An isoleucine sits at the heart of this site, a hydrophobic side chain among charged residues and a glycine-rich loop. The target is an EfeO-type cupredoxin-like domain-containing protein from a Rhodospirillaceae bacterium, and the binder is an antibody Fv.

Target sequence: MNYLTYAAFSLFALAALPTVSIFNLAGSAWAQNASAHSITISHRKVQGKNTLQVTQGDQVELKWQTDEIVKLHLHGYDIEQTVTPGKTRTMKFKAKATGRFPVTSHGFGGGKGHSHGSGALFYIEVHPK

Starting Fv: VH: QVQLVQSGAEVKKPGASVKVSCETSGYIFDDDIISWVRQAPGHGLEWMGWILYEDDSTNYAQKLQGRVTMTTDTSTSTAYMELRSLRSDDTAVYYCARGSVTNPGDYYWGQGTLVTVSS VL: DIQMTQSPSSVSASVGDRVTITCRASQGIYDDLAWFQHKPGKAPKLLIYAADNLQSGVPSRFSGSGSGTDFTLTISSLQPEDFATYYCQQLRGATWTFGQGTRLEIK

In silico complex, binder last:
């Protein structure tokens, strides 16, 4: 149920109460649930944290940057995305399934060193509400 | 089985532009890349740049920045390379090559296009 | 840009000889290296991909080795059709630079 719908219904007697409550709650939840997540790959490793934790139902945006051409595969959600140097590419999905989902990579030219050691470049952890 | 067919030879004057086409046959995957390579007489192979079919993202050799533009037309499976402000040392055979991010052995070349720049 | 240096610039050899051509990268490129054969008037031909994988249809006398910065193309027993110019190309970086080439000539 959309909070904005209730704001519209509050016009004659309760407009101030539902409208204010809906916007305040939406503002807080929106900032935490809608953040874009920038991920930089350099030397076949993600820079910084290699795990992103999100909540089931979140609208997730992953913004990828790389120092070489790679093809990424988010397992579980089966999203593939080619990323090239100099252009940010975005994976978008709704985090419906809970669990720990690896992101693996394939490189042009060879592939040795991609997903080195663990078989995964990055992880998405989707926690139950 | 993949074939790359390039446009025919061109003769240009200094200061002009040239646009070479490269038509591919067979299935084009999201991660297919067209690379452009040239060889001037008496010189080795020189990488000019690449373009990703999926989204037209490009990267060019530093010495060619500002003079080269690479584009694709996915409806005709054709890649284009335009070189502007031609000089006599741009005289070369120009090749397109197709590669795949997931299959590095899938690396195929066009037949080459001679571009001659002379006054 | 990653610079690729080939050695030697040219080599004279006889049919049946073993020939070794080297390629050195200015920084690590893992195994992201291809070897090409190029004859006048023809498009380059892929011989080796990913440093050591023989392309389909290429004779087994060709082999590649190396990783990191140092790579080798070997022709174990030279044939008349192998006289050509050979190039390495790195595919690791944002740019895909070639070595300057090695001209293989009949002695």
């Amino acid at each position: 149920m959309n909070y904005l719908t209730y704001a519209a219904f509050s016009l004659f007697a309760l407009a101030a109460l539902p409208t204010v409550s809906i916007f305040n709650l939406a503002g807080s939840a929106w900032a935490q649930n809608a953040s874009a997540h920038s991920i930089t790959i350099s030397h076949r490793k993600v820079q910084g944290k290699n795990t992103l934790q999100v909540t089931q139902g979140d609208q997730v945006e992953l913004k990828w940057q790389t120092d070489e051409i790679v093809k990424l595969h988010l397992h579980g959600y089966d999203i593939e995305q080619t990323v090239t140097p100099g252009k940010t590419r975005t994976m978008k999905f709704k985090a419906k399934a809970t669990g720990r989902f690896p992101v693996t990579s394939h490189g042009f030219g060879g592939g040795k060193g991609h997903s080195h050691g663990s078989g995964a470049l990055f992880y998405i952890e989707v926690h139950p509400k | 089985q993949v074939q790359l067919v390039q446009s025919g030879a061109e003769v240009k004057k200094p200061g002009a532009s040239v646009k070479v086409s490269c038509e591919t046959s067979g299935y084009i995957f999201d991660d297919d890349i067209i690379s452009w390579v040239r060889q001037a007489p008496g010189h080795g192979l020189e990488w000019m740049g690449w373009i990703l079919y999926e989204d037209d993202s490009t990267n060019y050799a530093q010495k060619l920045q500002g003079r080269v533009t690479m584009t694709t037309d996915t409806s005709t499976s054709t890649a284009y390379m335009e070189l502007r402000s031609l000089r006599s040392d741009d005289t070369a055979v120009y090749y397109c090559a197709r590669g795949s991010v997931t299959n590095p052995g899938d690396y195929y070349w066009g037949q080459g296009t001679l571009v001659t720049v002379s006054s | 840009d990653i610079q690729m240096t080939q050695s030697p610039s040219s080599v004279s050899a006889s049919v049946g000889d073993r020939v070794t051509i080297t390629c050195r990268a200015s920084q690590g490129i893992y195994d992201d290296l291809a070897w090409f054969q190029h004859k006048p008037g023809k498009a380059p031909k892929l011989l080796i991909y990913a440093a050591d994988n023989l392309q389909s249809g290429v004779p087994s006398r060709f082999s590649g080795s190396g990783s990191g910065t140092d790579f080798t193309l070997t022709i174990s027993s030279l044939q008349p059709e192998d006289f050509a110019t050979y190039y390495c190309q790195q595919l690791r970086g944002a740019t895909w630079t070639f070595g300057q080439g090695t001209r293989l000539e009949i002695k």

Numbering is sequential along each chain, and residues labelled heavy-chain or light-chain belong to the antibody. At the start, heavy-chain Ile33, Trp50 and Val101 and light-chain Trp96 gather around that isoleucine, target Ile69. Every structure here, and every gain, loss or tie in binding, comes from computation rather than measurement.

## Design 1: heavy-chain 52

With tryptophan in place of heavy-chain Leu52, the Fv is predicted to bind more weakly than the starting design. This CDR-H2 leucine rests against target Thr82 and Thr84. The indole may be too bulky there, but the variant cannot be placed reliably, so that is an inference. The starting design remains the current lead.

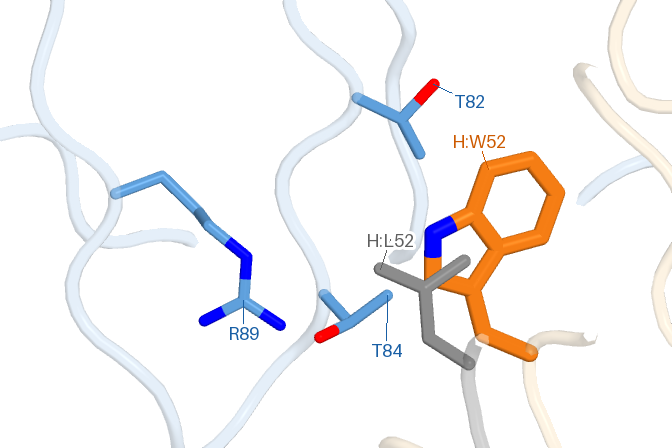
Tryptophan (orange) in place of heavy-chain Leu52 (gray), with target Thr82, Thr84 and Arg89 (blue). Throughout, dashed lines are the polar contacts of just the one model drawn; the text follows the consensus of the predictions, so the two can differ.

## Design 2: heavy-chain 54

Glycine in place of heavy-chain Glu54 gives a design predicted to bind more tightly. The glutamate's salt bridge to target Arg89 goes, as does heavy-chain Leu52's contact with target Thr84, while heavy-chain Asp56 gains a salt bridge to target Lys87. Glycine makes no lasting contact itself, so its flexibility may let CDR-H2 settle more favorably. This becomes the current lead.

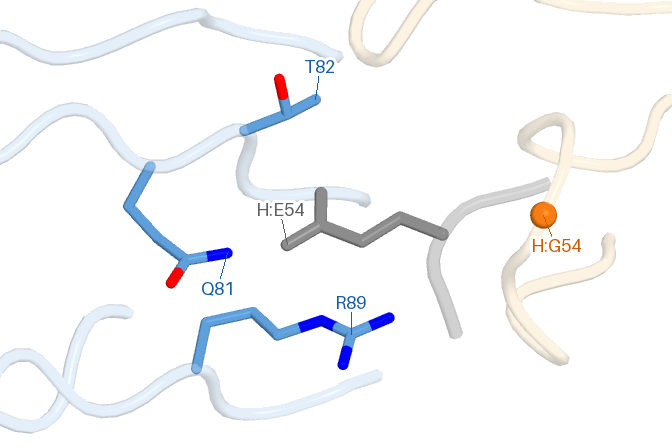
Glycine in place of heavy-chain Glu54, with target Gln81, Thr82 and Arg89.

## Design 3: heavy-chain 52

Tryptophan in place of heavy-chain Leu52, now alongside the new glycine, is predicted to bind much more weakly than the current lead. The leucine here lies against target Thr82, and the variant again has no trustworthy pose. A more flexible loop apparently does not make room for the large ring.

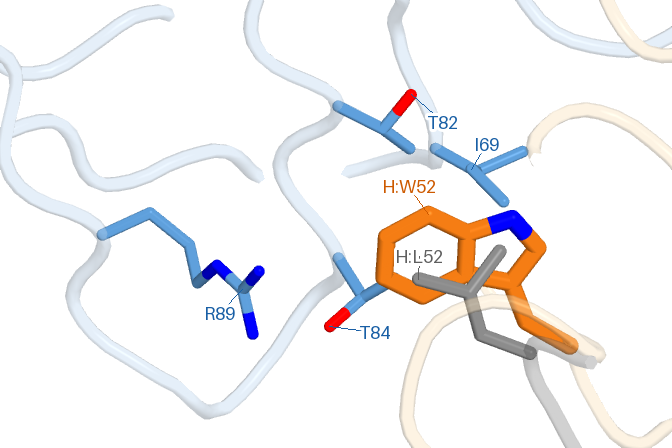
Tryptophan in place of heavy-chain Leu52, with target Ile69, Thr82, Thr84 and Arg89.

## Design 4: light-chain 92

With proline in place of light-chain Arg92, in CDR-L3, predicted binding is weaker. The arginine forms salt bridges with target Asp67 and Glu68 and hydrogen-bonds to the Asp67 backbone. Proline can do neither, and the modelled pose is too uncertain to show whether anything compensates. The arginine stays.

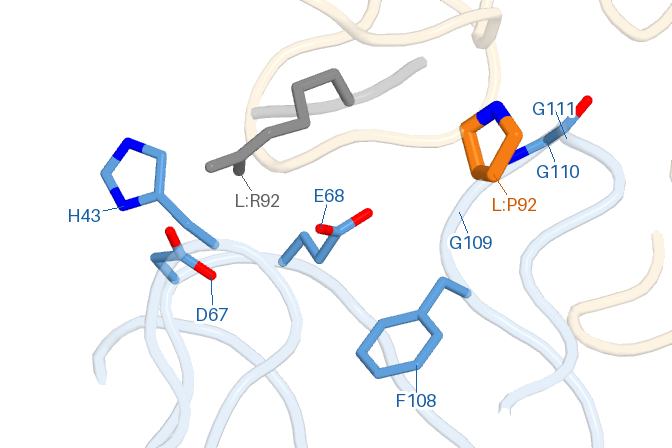
Proline in place of light-chain Arg92, overlaid on the earlier pose, with target His43, Asp67, Glu68 and Phe108 to Gly111.

## Design 5: heavy-chain 99 and 100

Leucine in place of heavy-chain Gly99 and asparagine in place of heavy-chain Ser100 together make a design predicted to bind more tightly. Neither new CDR-H3 residue holds a contact with the target, whereas the serine grazes target Gly109. Elsewhere, light-chain Leu91 now meets target Gly110, and heavy-chain Val101 leaves target Gly107. The benefit may come indirectly, through loop shape, and cannot be assigned to either substitution. Both join the current lead.

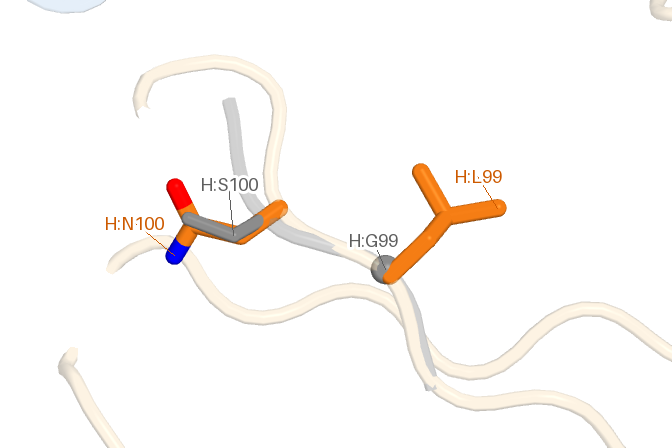
Leucine in place of heavy-chain Gly99 and asparagine in place of heavy-chain Ser100, with no target residue near enough to draw.

## Design 6: light-chain 92

On this background, proline in place of light-chain Arg92 is predicted to bind about as tightly as the current lead. The salt bridges to target Asp67 and Glu68 vanish, along with contacts from light-chain Asp32 to target Gly111 and light-chain Leu91 to target Gly110. In apparent compensation, the proline lies against target Gly109 and makes a backbone-to-backbone hydrogen bond with target Ile69. The substitution is not carried forward.

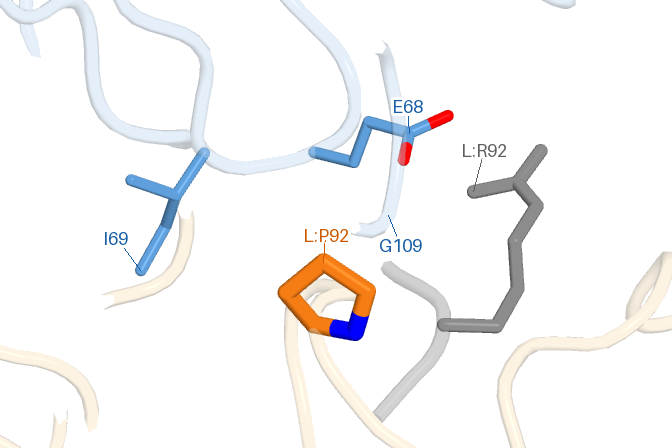
Proline in place of light-chain Arg92, with the old binder overlaid on the new pose beside target Glu68, Ile69 and Gly109.

## Design 7: light-chain 32

Serine in place of light-chain Asp32 yields an Fv predicted to bind much more tightly. The CDR-L1 aspartate pairs with target Arg44 and hydrogen-bonds to the target Gly111 backbone, but also sits near the negative charge of target Glu68. Serine hydrogen-bonds to target Arg44 and the Gly109 backbone instead. It probably relieves the repulsion while still satisfying polar neighbors. This is now the current lead.

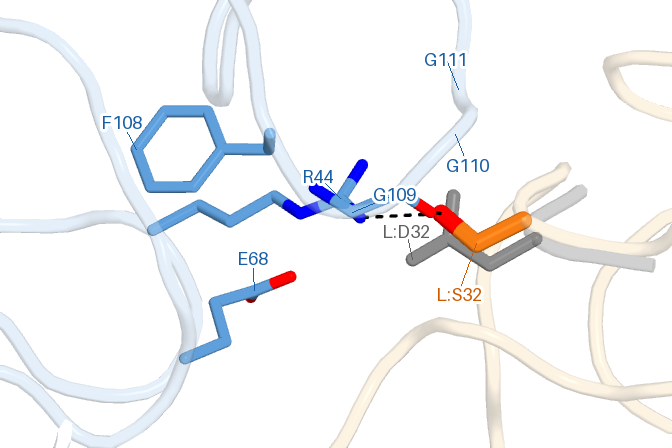
Serine in place of light-chain Asp32, with target Arg44, Glu68 and Phe108 to Gly111.

## Design 8: heavy-chain 55 and light-chain 27

With tyrosine in place of both heavy-chain Asp55 and light-chain Gln27, the design is predicted to bind more weakly. The light-chain tyrosine adds a hydrogen bond to target His43. The heavy-chain tyrosine trades salt bridges with target Lys87 and Arg89 for packing against Arg89, and heavy-chain Ser57 loses its hydrogen bond to target Thr84. Lost charge pairing is a plausible cause, though neither substitution is tested alone.

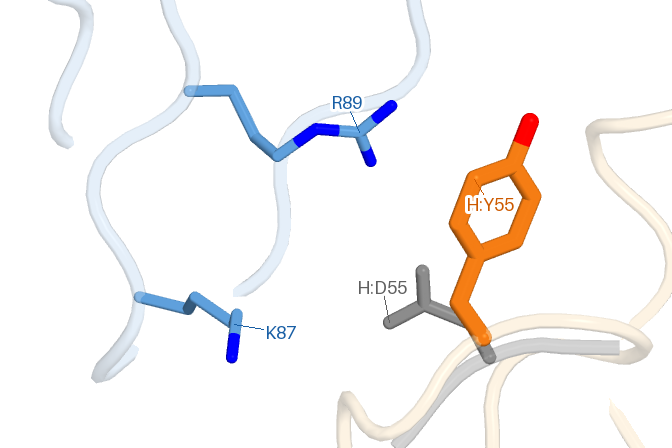
Tyrosine in place of heavy-chain Asp55, with target Lys87 and Arg89.

## Design 9: light-chain 93

Arginine in place of light-chain Gly93 weakens predicted binding. The glycine only brushes target Asp67 and Glu68, while arginine gains a hydrogen bond to target His43, so the contacts do not explain the loss. Perhaps CDR-L3 needs glycine's backbone freedom.

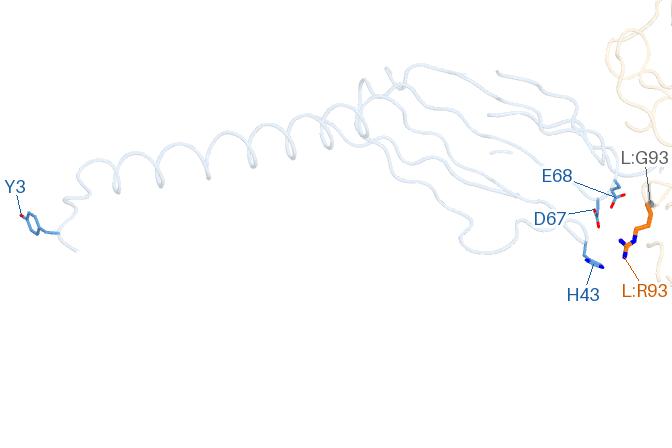
Arginine in place of light-chain Gly93, with target Tyr3, His43, Asp67 and Glu68.

## Design 10: light-chain 30

An Fv with aspartate in place of light-chain Tyr30 is predicted to bind more weakly. Both side chains lie against target Arg44, and aspartate adds a salt bridge to it, but the tyrosine's hydrogen bond to the target His43 backbone is gone. Light-chain Arg92 also comes up against target Arg44, bringing positive charges together. These costs may outweigh the new ion pair.

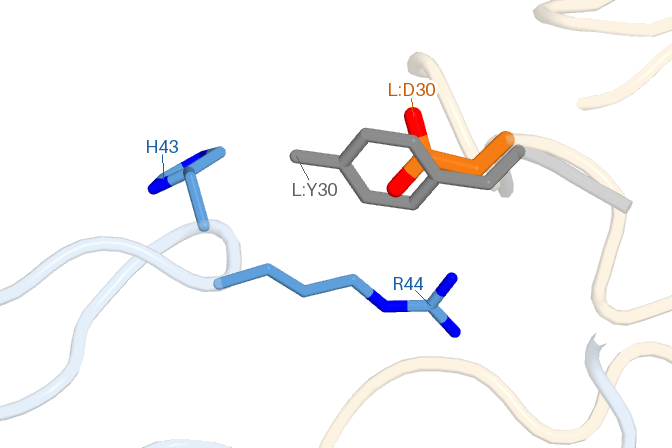
Aspartate in place of light-chain Tyr30, with target His43 and Arg44.

## Design 11: light-chain 32 and 91

Arginine in place of light-chain Ser32, combined with proline in place of light-chain Leu91, is predicted to bind much more weakly. Where serine makes neutral hydrogen bonds, arginine pairs with target Glu68 but approaches target Arg44, mirroring the earlier aspartate's charge conflict. Proline gives up the leucine's contact with target Gly110, and light-chain Asp31 lets go of target Lys112. Repulsion and a looser hold on the glycine-rich loop could both contribute.

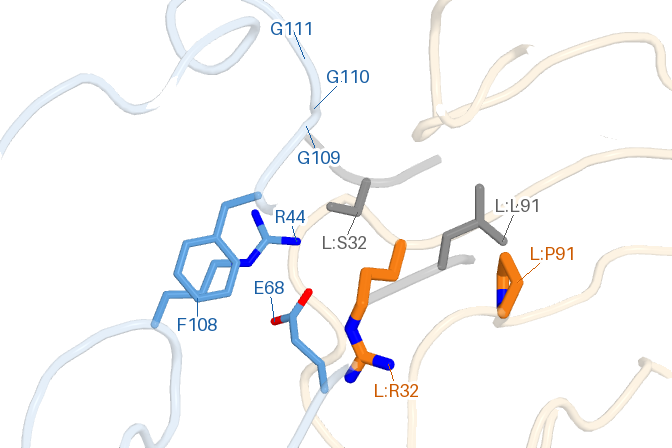
Arginine in place of light-chain Ser32 and proline in place of light-chain Leu91, with target Arg44, Glu68 and Phe108 to Gly111.

## Design 12: heavy-chain 50

Phenylalanine in place of heavy-chain Trp50 leaves predicted binding essentially unchanged. Tryptophan spans target Ile69, Thr84 and Pro85, while the smaller ring reaches only Thr84. Nearby hydrogen bonds may make up the difference: heavy-chain Ser57 switches from target Thr84 to Arg89, and heavy-chain Asn59 reaches the target Pro85 backbone. The current lead keeps its tryptophan.

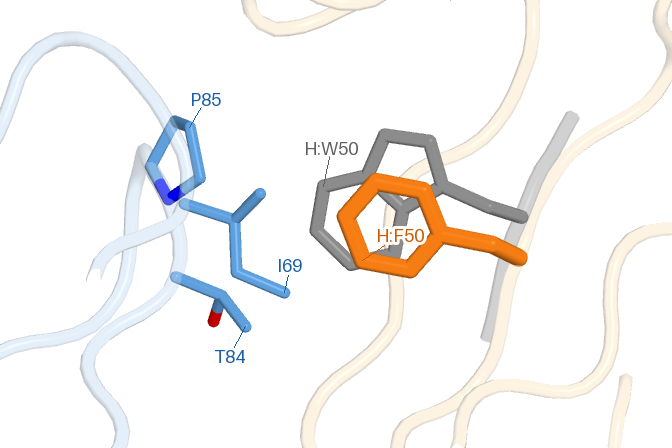
Phenylalanine in place of heavy-chain Trp50, with target Ile69, Thr84 and Pro85.

## Design 13: light-chain 50 and 92

With proline in place of light-chain Ala50 and lysine in place of light-chain Arg92, the Fv is predicted to bind much more weakly. The alanine sits against target Gly111, whereas proline only skims that loop. Lysine keeps the arginine's charge but not its salt bridges to target Asp67 and Glu68. The pose shifts too, separating heavy-chain Trp50 from target Pro85 and heavy-chain Asp55 from target Lys87, although light-chain Tyr30 gains contacts. Either substitution, or both, could be responsible.

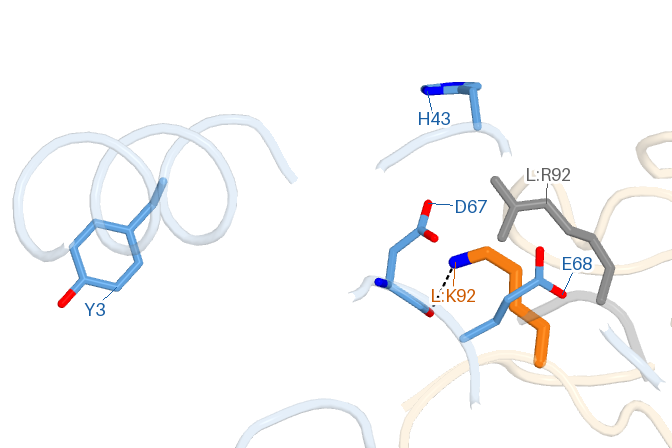
Lysine in place of light-chain Arg92, with target Tyr3, His43, Asp67 and Glu68.

## Design 14: heavy-chain 30 and 57

Isoleucine in place of heavy-chain Asp30, together with aspartate in place of heavy-chain Ser57, gives weaker predicted binding. The new aspartate keeps the serine's hydrogen bond to target Thr84 and adds a salt bridge to target Arg89. In CDR-H1, however, isoleucine forfeits a salt bridge to target Lys71, and heavy-chain Asp31 stops packing against that lysine. Those losses may dominate, but the two substitutions cannot be separated.

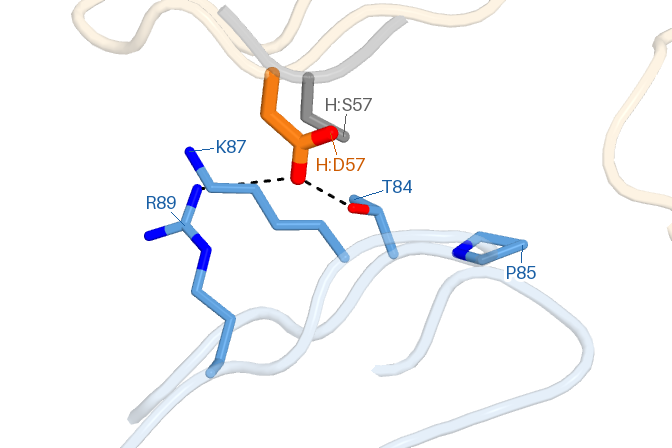
Aspartate in place of heavy-chain Ser57, with target Thr84, Pro85, Lys87 and Arg89.

## Design 15: light-chain 94

A design carrying phenylalanine in place of light-chain Ala94 is predicted to bind more weakly. The ring retains the alanine's contact with target Pro85 and also reaches target Asp67. The contacts show no clear cause, though covering a carboxylate with a nonpolar ring may carry a desolvation cost.

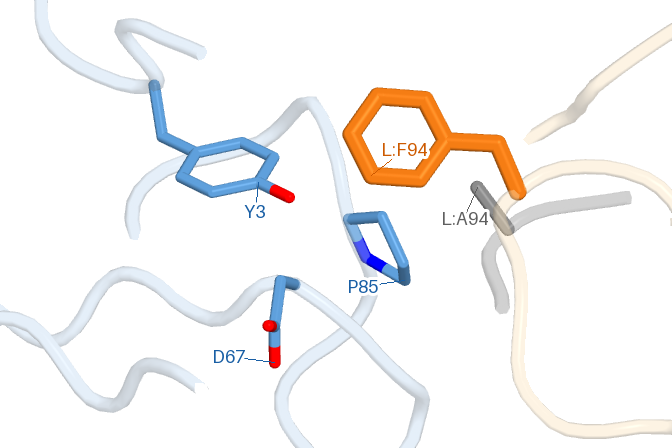
Phenylalanine in place of light-chain Ala94, with target Tyr3, Asp67 and Pro85.

## What the predictions favor

The best overall is design 7, predicted to bind much more tightly than the start. It carries glycine in place of heavy-chain Glu54, leucine in place of heavy-chain Gly99, asparagine in place of heavy-chain Ser100 and serine in place of light-chain Asp32.

Final Fv: VH: QVQLVQSGAEVKKPGASVKVSCETSGYIFDDDIISWVRQAPGHGLEWMGWILYGDDSTNYAQKLQGRVTMTTDTSTSTAYMELRSLRSDDTAVYYCARLNVTNPGDYYWGQGTLVTVSS VL: DIQMTQSPSSVSASVGDRVTITCRASQGIYDSLAWFQHKPGKAPKLLIYAADNLQSGVPSRFSGSGSGTDFTLTISSLQPEDFATYYCQQLRGATWTFGQGTRLEIK

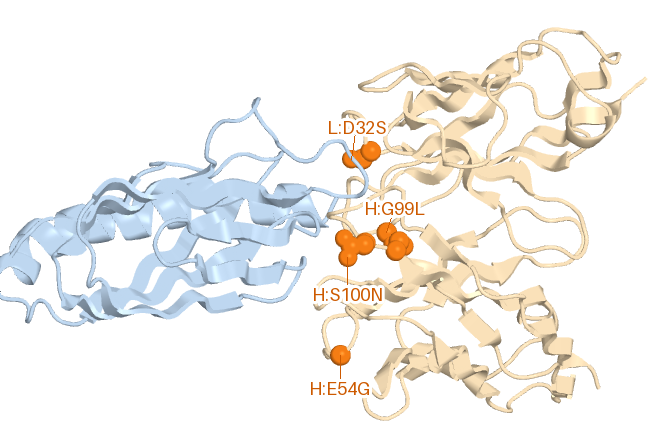
The final complex, with the target pale blue, the binder pale orange and the substituted side chains as orange spheres.

The predictions favor a hydrophobic center, with heavy-chain Ile33, Trp50 and Val101 and light-chain Trp96 around target Ile69, although phenylalanine is tolerated at heavy-chain 50. Farther out, they favor acids facing the target's bases: heavy-chain Asp30 and Asp31 at Lys71, heavy-chain Asp55 and Asp56 at the Lys87 and Arg89 patch, and light-chain Asp52 at Lys112. Light-chain Arg92 complements target Asp67 and Glu68, though proline matches it in one background.

The clearest preference is for a small, neutral hydrogen-bonding residue at light-chain 32, where either charge meets a like charge in target Arg44 or Glu68. Heavy-chain Gly54 and the heavy-chain Leu99 and Asn100 pair seem to help indirectly. The predictions also favor keeping light-chain Tyr30 and the light-chain contacts along target Gly109 to Lys112, and avoiding bulky replacements for heavy-chain Leu52 and light-chain Gly93 and Ala94, even where these add a contact.